Antibody variants against a DUF2442 protein

The target was a DUF2442 domain-containing protein from Sphingobium, possibly represented here by a single domain. Its modelled binding site was largely helical, with contributions from strands and loops.

Target sequence: MFVNARICDVTFAGRQVQFELADDRIVIVPLEWFPILALSPAGDREVYQIEDDGRAVVWPRLGERITVDGILLTRTPPGFGDCDG

The starting antibody Fv, made up of VH and VL: VH: QVQLQQSGPRLVRPSQTLSLTCAISGDSISSERSYWSWIRQSPSRGLEWLGRTTVGFFPNNDYAVSVKSRITVNPDTSRNQFTLQLNSVTPEDTALYYCARSVLSTDEGVGFAFDYWGQGTLVTVSS VL: QSALTQPASVSGSPGQSITISCTGTSSDVGLLLGVNWYQQHPDKAPKVLLYEVSKRPSGVSSRFSGSKSGNTASLTISGLQAEDQADYHCSSLAPGNYEVFGGGTKLTVL

A model of the two together, with the target as the first chain:
């Protein structure tokens, strides 16, 4: 389990959502994992905030929160780092 | 026509595991964008969603916070069915249990609403 | 307590219109993406009546209509008929992608 993995950015591409990590790796998962995002207008899901030092992403207009632990239960390689501005 | 057929015991003793099965006909448990849920109904709690499974390249389960520590929803693709297991039951788990389908679609059907339901199974938890 | 609040009961006479409300709390409101309504007759499973606030599935009478204002969704039944006597439930997705139901409303047709 990678307790220090941090999300830096979120991108939507077709039926996929991509989470960029602080170590420059990208986690790609099906949008269908997140029905709230899948059902939302694209404009609303593109408005998000990175929280908890990159351990969560929050969508204020949708009331959705996704944690890095929920994403990294897939086969993402291990890594540590901070998001650089 | 999609049909959900439930089976399982109607009486369970406290501290045991409640197990129910939902067999699917007219659709595949592996259908894209299909979500398979368990929902229960009691006089004290009304309708209560318990959890869901989806089958795909990256399988995913979601569980209600109230039962998260005790629940498992398991798909069985070879038998086209899914099961509920609820551990350590108490009399408060006495309820009418339903399985139900929702489909992630914006064009046809009923959005993400539960469009097909099983017939219901009344489970009593009692000594 | 449910994140969606419905009146426990409503009543009306044949031919009248009635409205059932479904109100979310500001902290757990699932109504942002819309609300679904289910009709449930005794000893039967719920049946989808409306989805995405106001859309009707095929086969549902236009006597059933829905609306939403702020954190409150409303189901309106016009031309009330005896077979409309049932329980009515609202639901929505909540943060974390789980479902919440209202407490249900018993409709009595007098």

Residues are numbered sequentially along each chain, not by an antibody convention. Each step was made on the incumbent, the best design up to that point, and compared with it. All structures and outcomes are computed predictions, and none has been checked by experiment.

The first step, VL G96T in CDR-L3, ranked about level with the starting design. Threonine added a branched side chain where there had been none, but neither design could be placed reliably on the target, so no contacts could be compared. Glycine was kept.

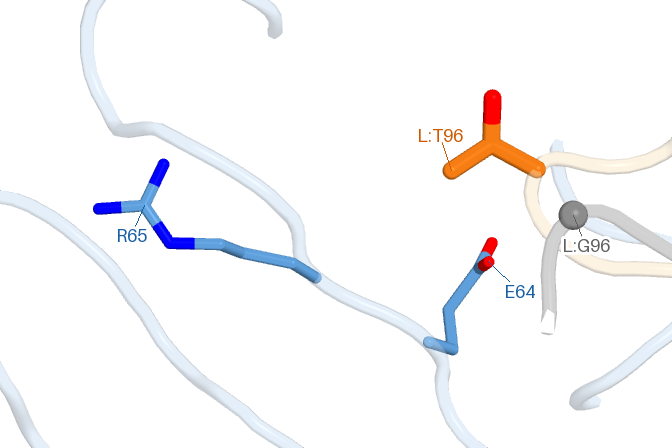
VL G96T near target Glu64 and Arg65, with the old residue in gray, the new one in orange and the target's residues in blue. Here and below, any dashes link polar atoms that lie close in one sampled model; the discussion ignores those that don't recur across predictions.

VH F112V, in CDR-H3, ranked worse and was set aside. The smaller valine may have offered too little nonpolar surface, although the binding geometry was uncertain both before and after.

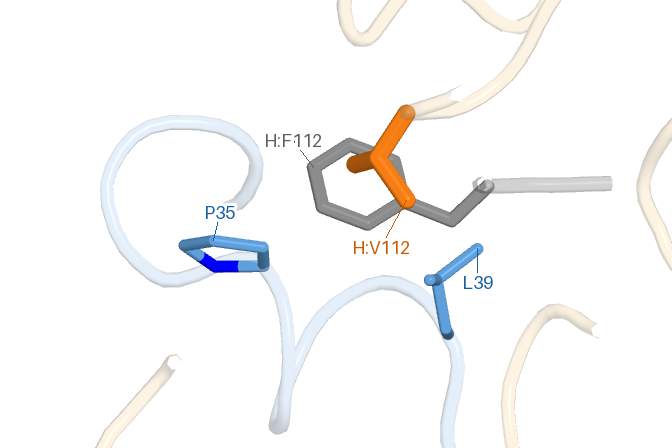
VH F112V with target Pro35 and Leu39.

VL A94S, in CDR-L3, was predicted to be tolerated, without benefit. The added hydroxyl left the orientation of the Fv unresolved, and alanine stayed.

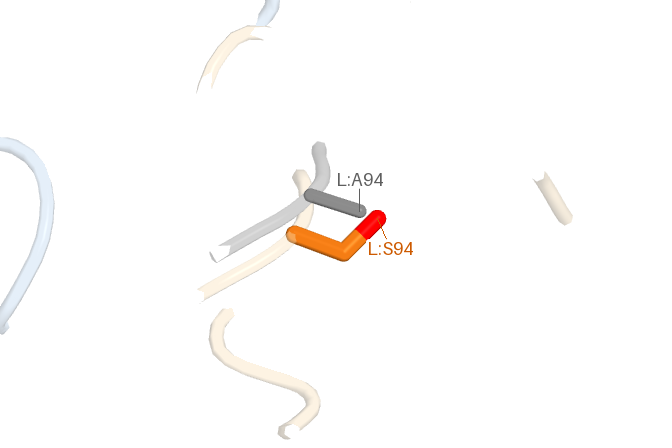
VL A94S, with no target residue near enough to be shown.

VL L32T, in CDR-L1, scored about the same as the incumbent. A smaller, more polar side chain brought no defined complex, and the starting design remained in place.

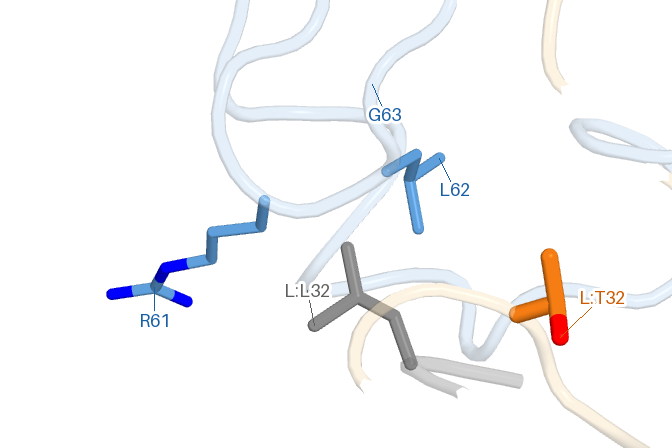
VL L32T near target Arg61, Leu62 and Gly63.

VH R33F, in CDR-H1, ranked far better and became the incumbent. With arginine there had been no dependable arrangement of the partners; now there was one, in which the phenylalanine lay against target Pro30, Glu32 and Trp33. A flat, nonpolar ring probably suited the proline and tryptophan surfaces better than a flexible, charged chain, even with a glutamate nearby.

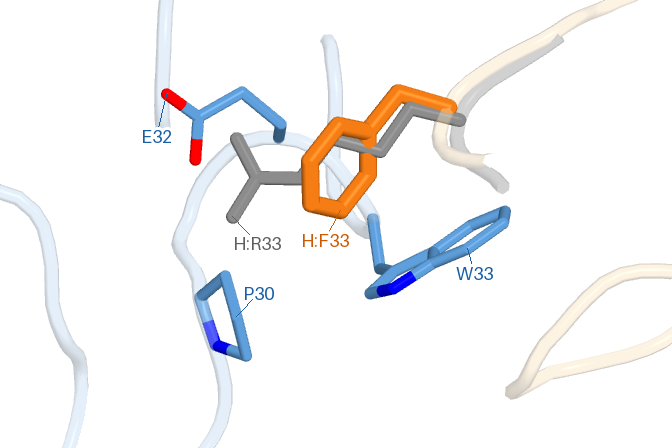
VH R33F with target Pro30, Glu32 and Trp33, the old binder superimposed on the new pose.

The next step combined VH S34K in CDR-H1 with VL L33Y in CDR-L1 and was predicted to strengthen binding greatly. Neither residue at VH 34 made a persistent target contact. VL Tyr33 kept the leucine's contacts with target Ile36, Leu39 and Ser40, extended to Pro41 and Leu62, and hydrogen-bonded to Asp44. Elsewhere, VH Glu32 gained a hydrogen bond to target Trp33, and backbone hydrogen bonds joined VH Phe57 to target Arg75 and VL Gly96 to target Leu62. VH Tyr35 lost its bond to the backbone of target Trp33, and VH Thr106 left target Arg15. The tyrosine made the more visible change, but the gain could not be assigned to either replacement alone. Both were carried forward.

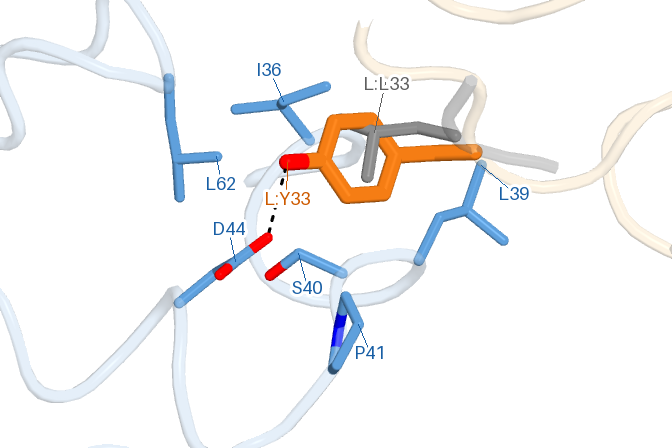
VL L33Y among target Ile36, Leu39, Ser40, Pro41, Asp44 and Leu62.

VH G56T in CDR-H2, together with VL N97E in CDR-L3, scored far below the incumbent and was rejected. VH Gly56 had only grazed target Arg75 and Pro77, whereas VL Asn97 had rested on target Ile36 and hydrogen-bonded to its backbone and to target Glu64. The variant had no settled binding mode. Glutamate lacks the amide's hydrogen-bond donor and might have repelled Glu64, but threonine could also have disturbed a loop shape that depended on glycine.

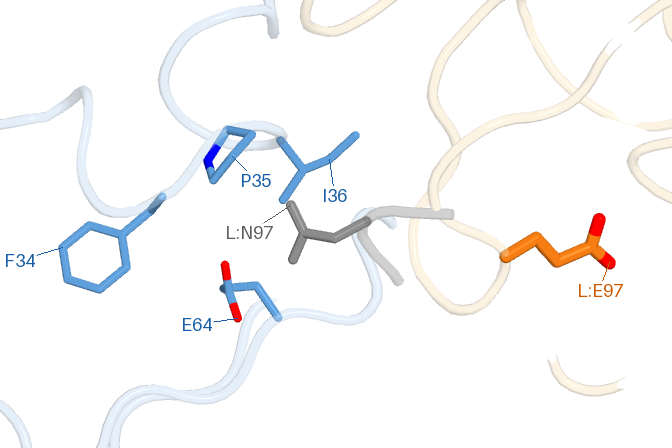
VL N97E with target Phe34, Pro35, Ile36 and Glu64, the variant superimposed on the earlier pose.

VH E32L, in CDR-H1, was predicted to be severely damaging and was not kept. The glutamate had hydrogen-bonded to target Trp33, which a leucine side chain cannot do, and the placement of the Fv became uncertain. That polar contact may have helped to position the loop.

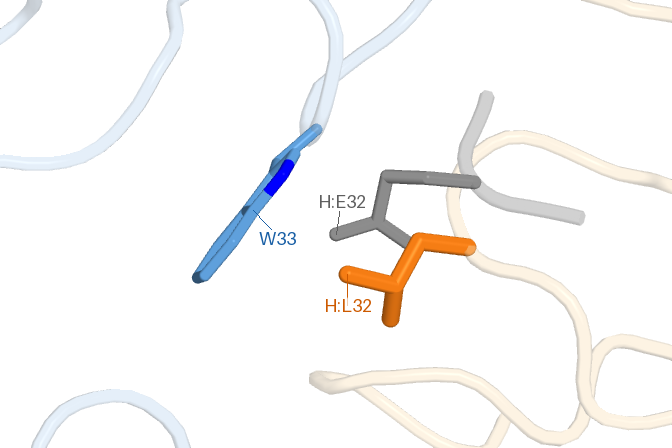
VH E32L beside target Trp33.

VH Y35R, in the same loop, ranked far worse, so tyrosine stayed. It had covered target Pro35 while hydrogen-bonding to the backbone of target Glu32; with arginine, no reliable complex emerged. Arginine can donate hydrogen bonds, but presumably could not reproduce the fit of an aromatic ring against proline.

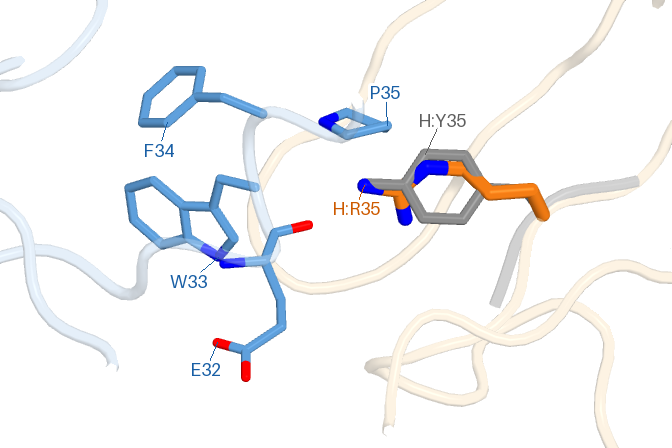
VH Y35R with target Glu32, Trp33, Phe34 and Pro35, the variant overlaid on the earlier pose.

VL P95G, in CDR-L3, was predicted to weaken binding sharply and was discarded. The proline had packed against target Leu62, and without it the docking was ill defined. Glycine removed both nonpolar surface and a restraint on the backbone, either of which could have mattered.

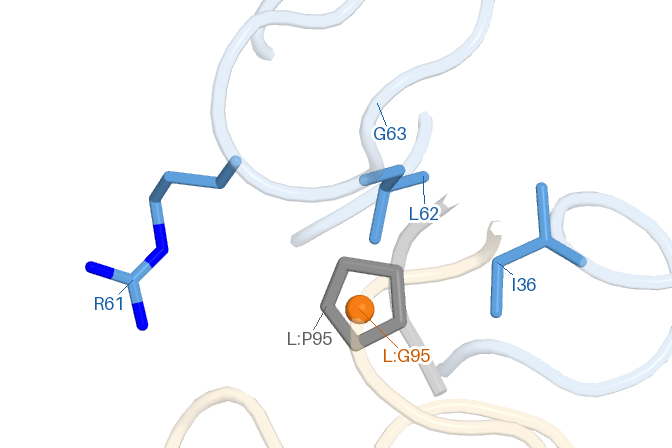
VL P95G near target Ile36, Arg61, Leu62 and Gly63, the variant overlaid on the earlier pose.

VH F57I in CDR-H2, paired with VL N97I, scored far below the incumbent, and neither was retained. VH Phe57 had contacted target Trp33, Arg75, Thr76, Pro77 and Phe80, besides its backbone bond to Arg75. Isoleucine offered no ring there, and at VL 97 its side chain could not replace the asparagine's hydrogen bonding. The variant could not be positioned with confidence, and the two effects could not be separated.

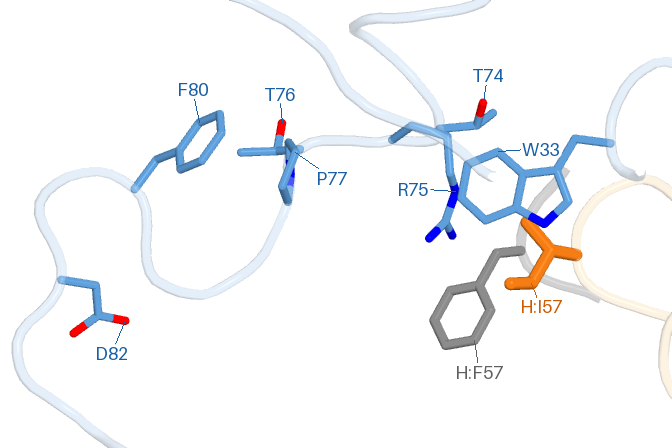
VH F57I with target residues including Trp33, Arg75, Thr76, Pro77 and Phe80.

VH F58R in CDR-H2, with VL N97L, ranked far worse and was dropped. Arginine preserved the phenylalanine's contacts with target Trp33 and Phe34 and added a hydrogen bond to the Trp33 backbone. VL Leu97 lay against target Pro35 and Ile36 but lacked the asparagine's bonds to Ile36 and Glu64. Although VL Leu32 reached target Pro41, CDR-H1 loosened: VH Glu32 lost its bond to target Trp33, VH Phe33 its contact with target Pro30, and VH Tyr35 its bond to the target Glu32 backbone. A charge among aromatic rings, the missing amide, or both could have been responsible.

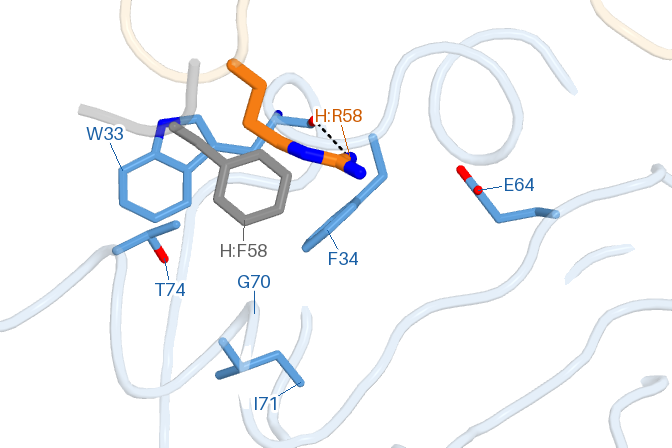
VH F58R with target residues including Trp33, Phe34 and Glu64.

VL P95W was predicted to be highly damaging, and proline was retained. Its contact with target Leu62 gave way to an unresolved interface. Since both glycine and tryptophan fared badly here, the compact shape or backbone constraint of proline seemed to matter more than bulk.

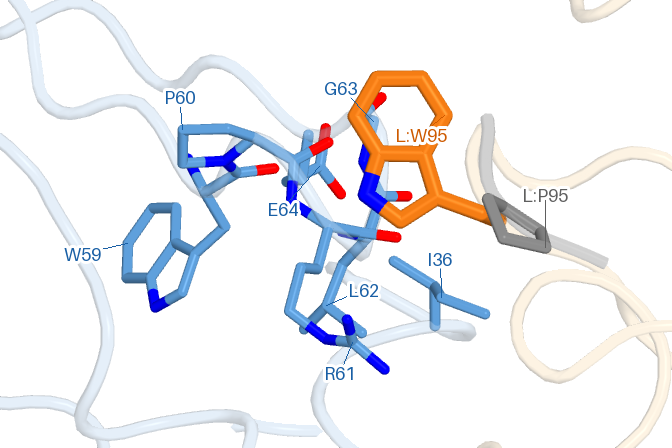
VL P95W near target Ile36, Trp59, Arg61 and Leu62, the variant superimposed on the earlier pose.

VH E32D with VL Y33L ranked far worse and was not adopted. Aspartate kept the charge but, a methylene shorter, lost the bond to target Trp33. Leucine still touched target Ile36, Leu39 and Ser40, but not Pro41, Asp44 or Leu62, and VL Leu32 took up the Pro41 contact. CDR-L3 also lost its hydrogen bonds from VL Gly96 to target Leu62 and from VL Asn97 to target Ile36 and Glu64. Either replacement might have contributed to the decline.

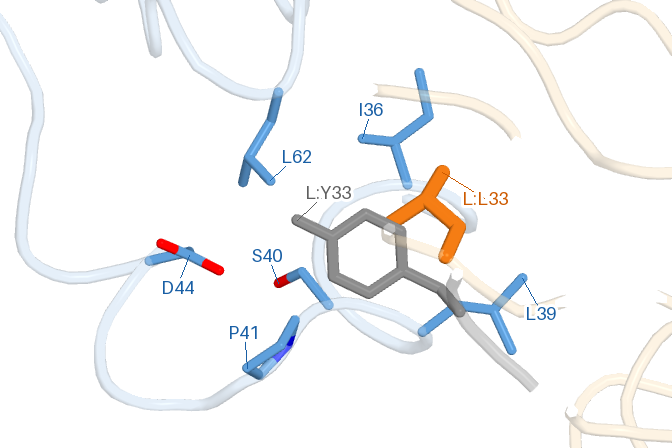
VL Y33L among target Ile36, Leu39, Ser40, Pro41, Asp44 and Leu62.

VL L93Y, in CDR-L3, scored far below the incumbent and was rejected. Leucine had fitted against target Pro35, Ile36 and Leu39, while tyrosine touched only Leu39. The bonds from VH Glu32 to target Trp33 and from VH Phe57 to target Arg75 also disappeared, suggesting that the longer, rigid side chain fitted this nonpolar patch poorly and shifted the Fv.

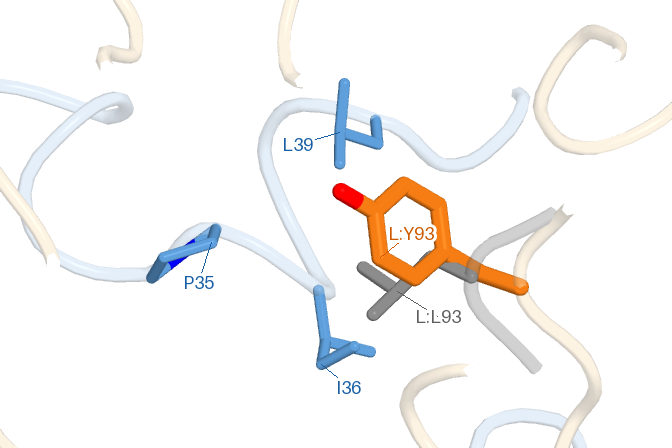
VL L93Y with target Pro35, Ile36 and Leu39.

VL Y33T was predicted to be advantageous and gave a new incumbent. Threonine touched only target Leu39, giving up the tyrosine's wider packing and its bond to target Asp44. VL Leu32 gained contact with target Pro41, and the backbone bond between VH Phe57 and target Arg75 was lost. These contacts did not explain the improvement, but they indicated that the tyrosine's extra interactions were dispensable.

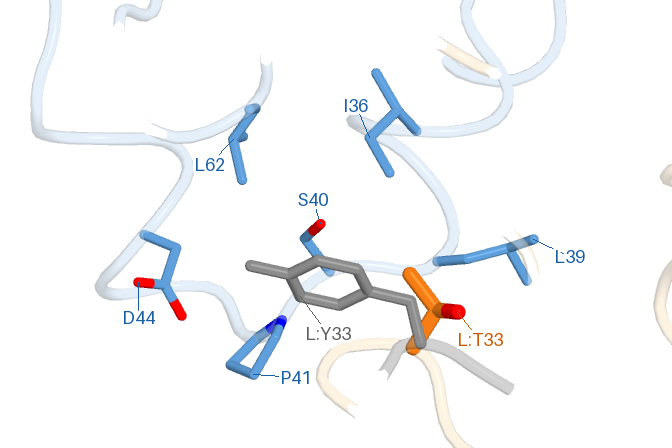
VL Y33T among target Ile36, Leu39, Ser40, Pro41, Asp44 and Leu62.

VH F57L ranked about the same as the incumbent, which was kept. In this background the phenylalanine contacted only target Trp33, and leucine did likewise, so a nonpolar side chain without a ring appeared sufficient.

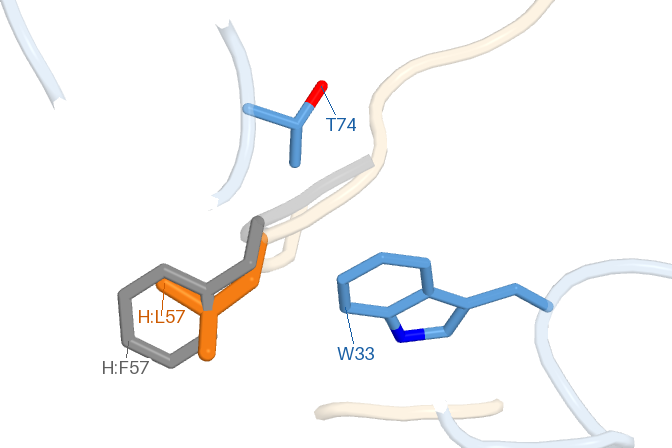
VH F57L with target Trp33 and Thr74.

The best design overall differed from the start by VH R33F, VH S34K and VL L33T. It ranked far better than the starting Fv, and its interface was predicted with confidence.

Final sequence: VH: QVQLQQSGPRLVRPSQTLSLTCAISGDSISSEFKYWSWIRQSPSRGLEWLGRTTVGFFPNNDYAVSVKSRITVNPDTSRNQFTLQLNSVTPEDTALYYCARSVLSTDEGVGFAFDYWGQGTLVTVSS VL: QSALTQPASVSGSPGQSITISCTGTSSDVGLLTGVNWYQQHPDKAPKVLLYEVSKRPSGVSSRFSGSKSGNTASLTISGLQAEDQADYHCSSLAPGNYEVFGGGTKLTVL

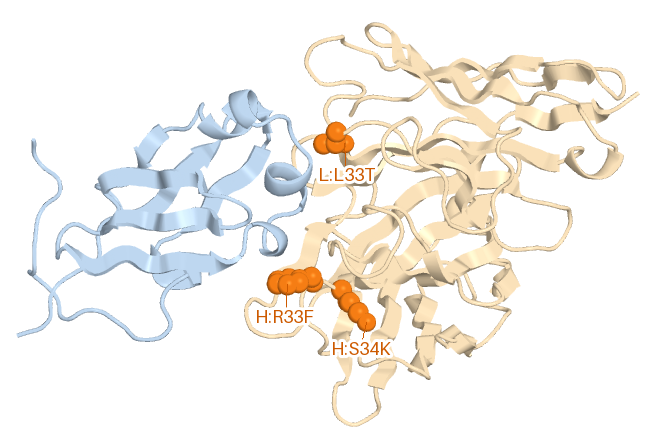
The whole final complex, with the target in pale blue, the Fv in pale orange and the side chains that differ from the start as orange spheres.

The predictions favored a binder that covered the target's nonpolar stretch from Pro30 to Leu39 with well-fitted side chains. The clearest single gain came from phenylalanine at VH 33, against target Pro30, Glu32 and Trp33. Tyrosine at VH 35 suited target Pro35, and leucine at VL 93 suited the patch formed by target Pro35, Ile36 and Leu39. VH Leu104, which was never varied, and VH Phe112 also covered Pro35 and Leu39. Target Trp33 was met by VH Phe58 and by either phenylalanine or leucine at VH 57.

Around this core, the predictions favored glutamate at VH 32 to hydrogen-bond with target Trp33, and proline at VL 95 against target Leu62, beside the backbone bond from VL Gly96. The amide of VL Asn97 appeared well matched to target Ile36 and Glu64, although it, like VH Phe58, was replaced only in combination. At VL 33, threonine was preferred to tyrosine despite its smaller footprint. The changes they argued against were arginine at VH 33 or 35, leucine at VH 32, valine at VH 112, tyrosine at VL 93, and glycine or tryptophan at VL 95.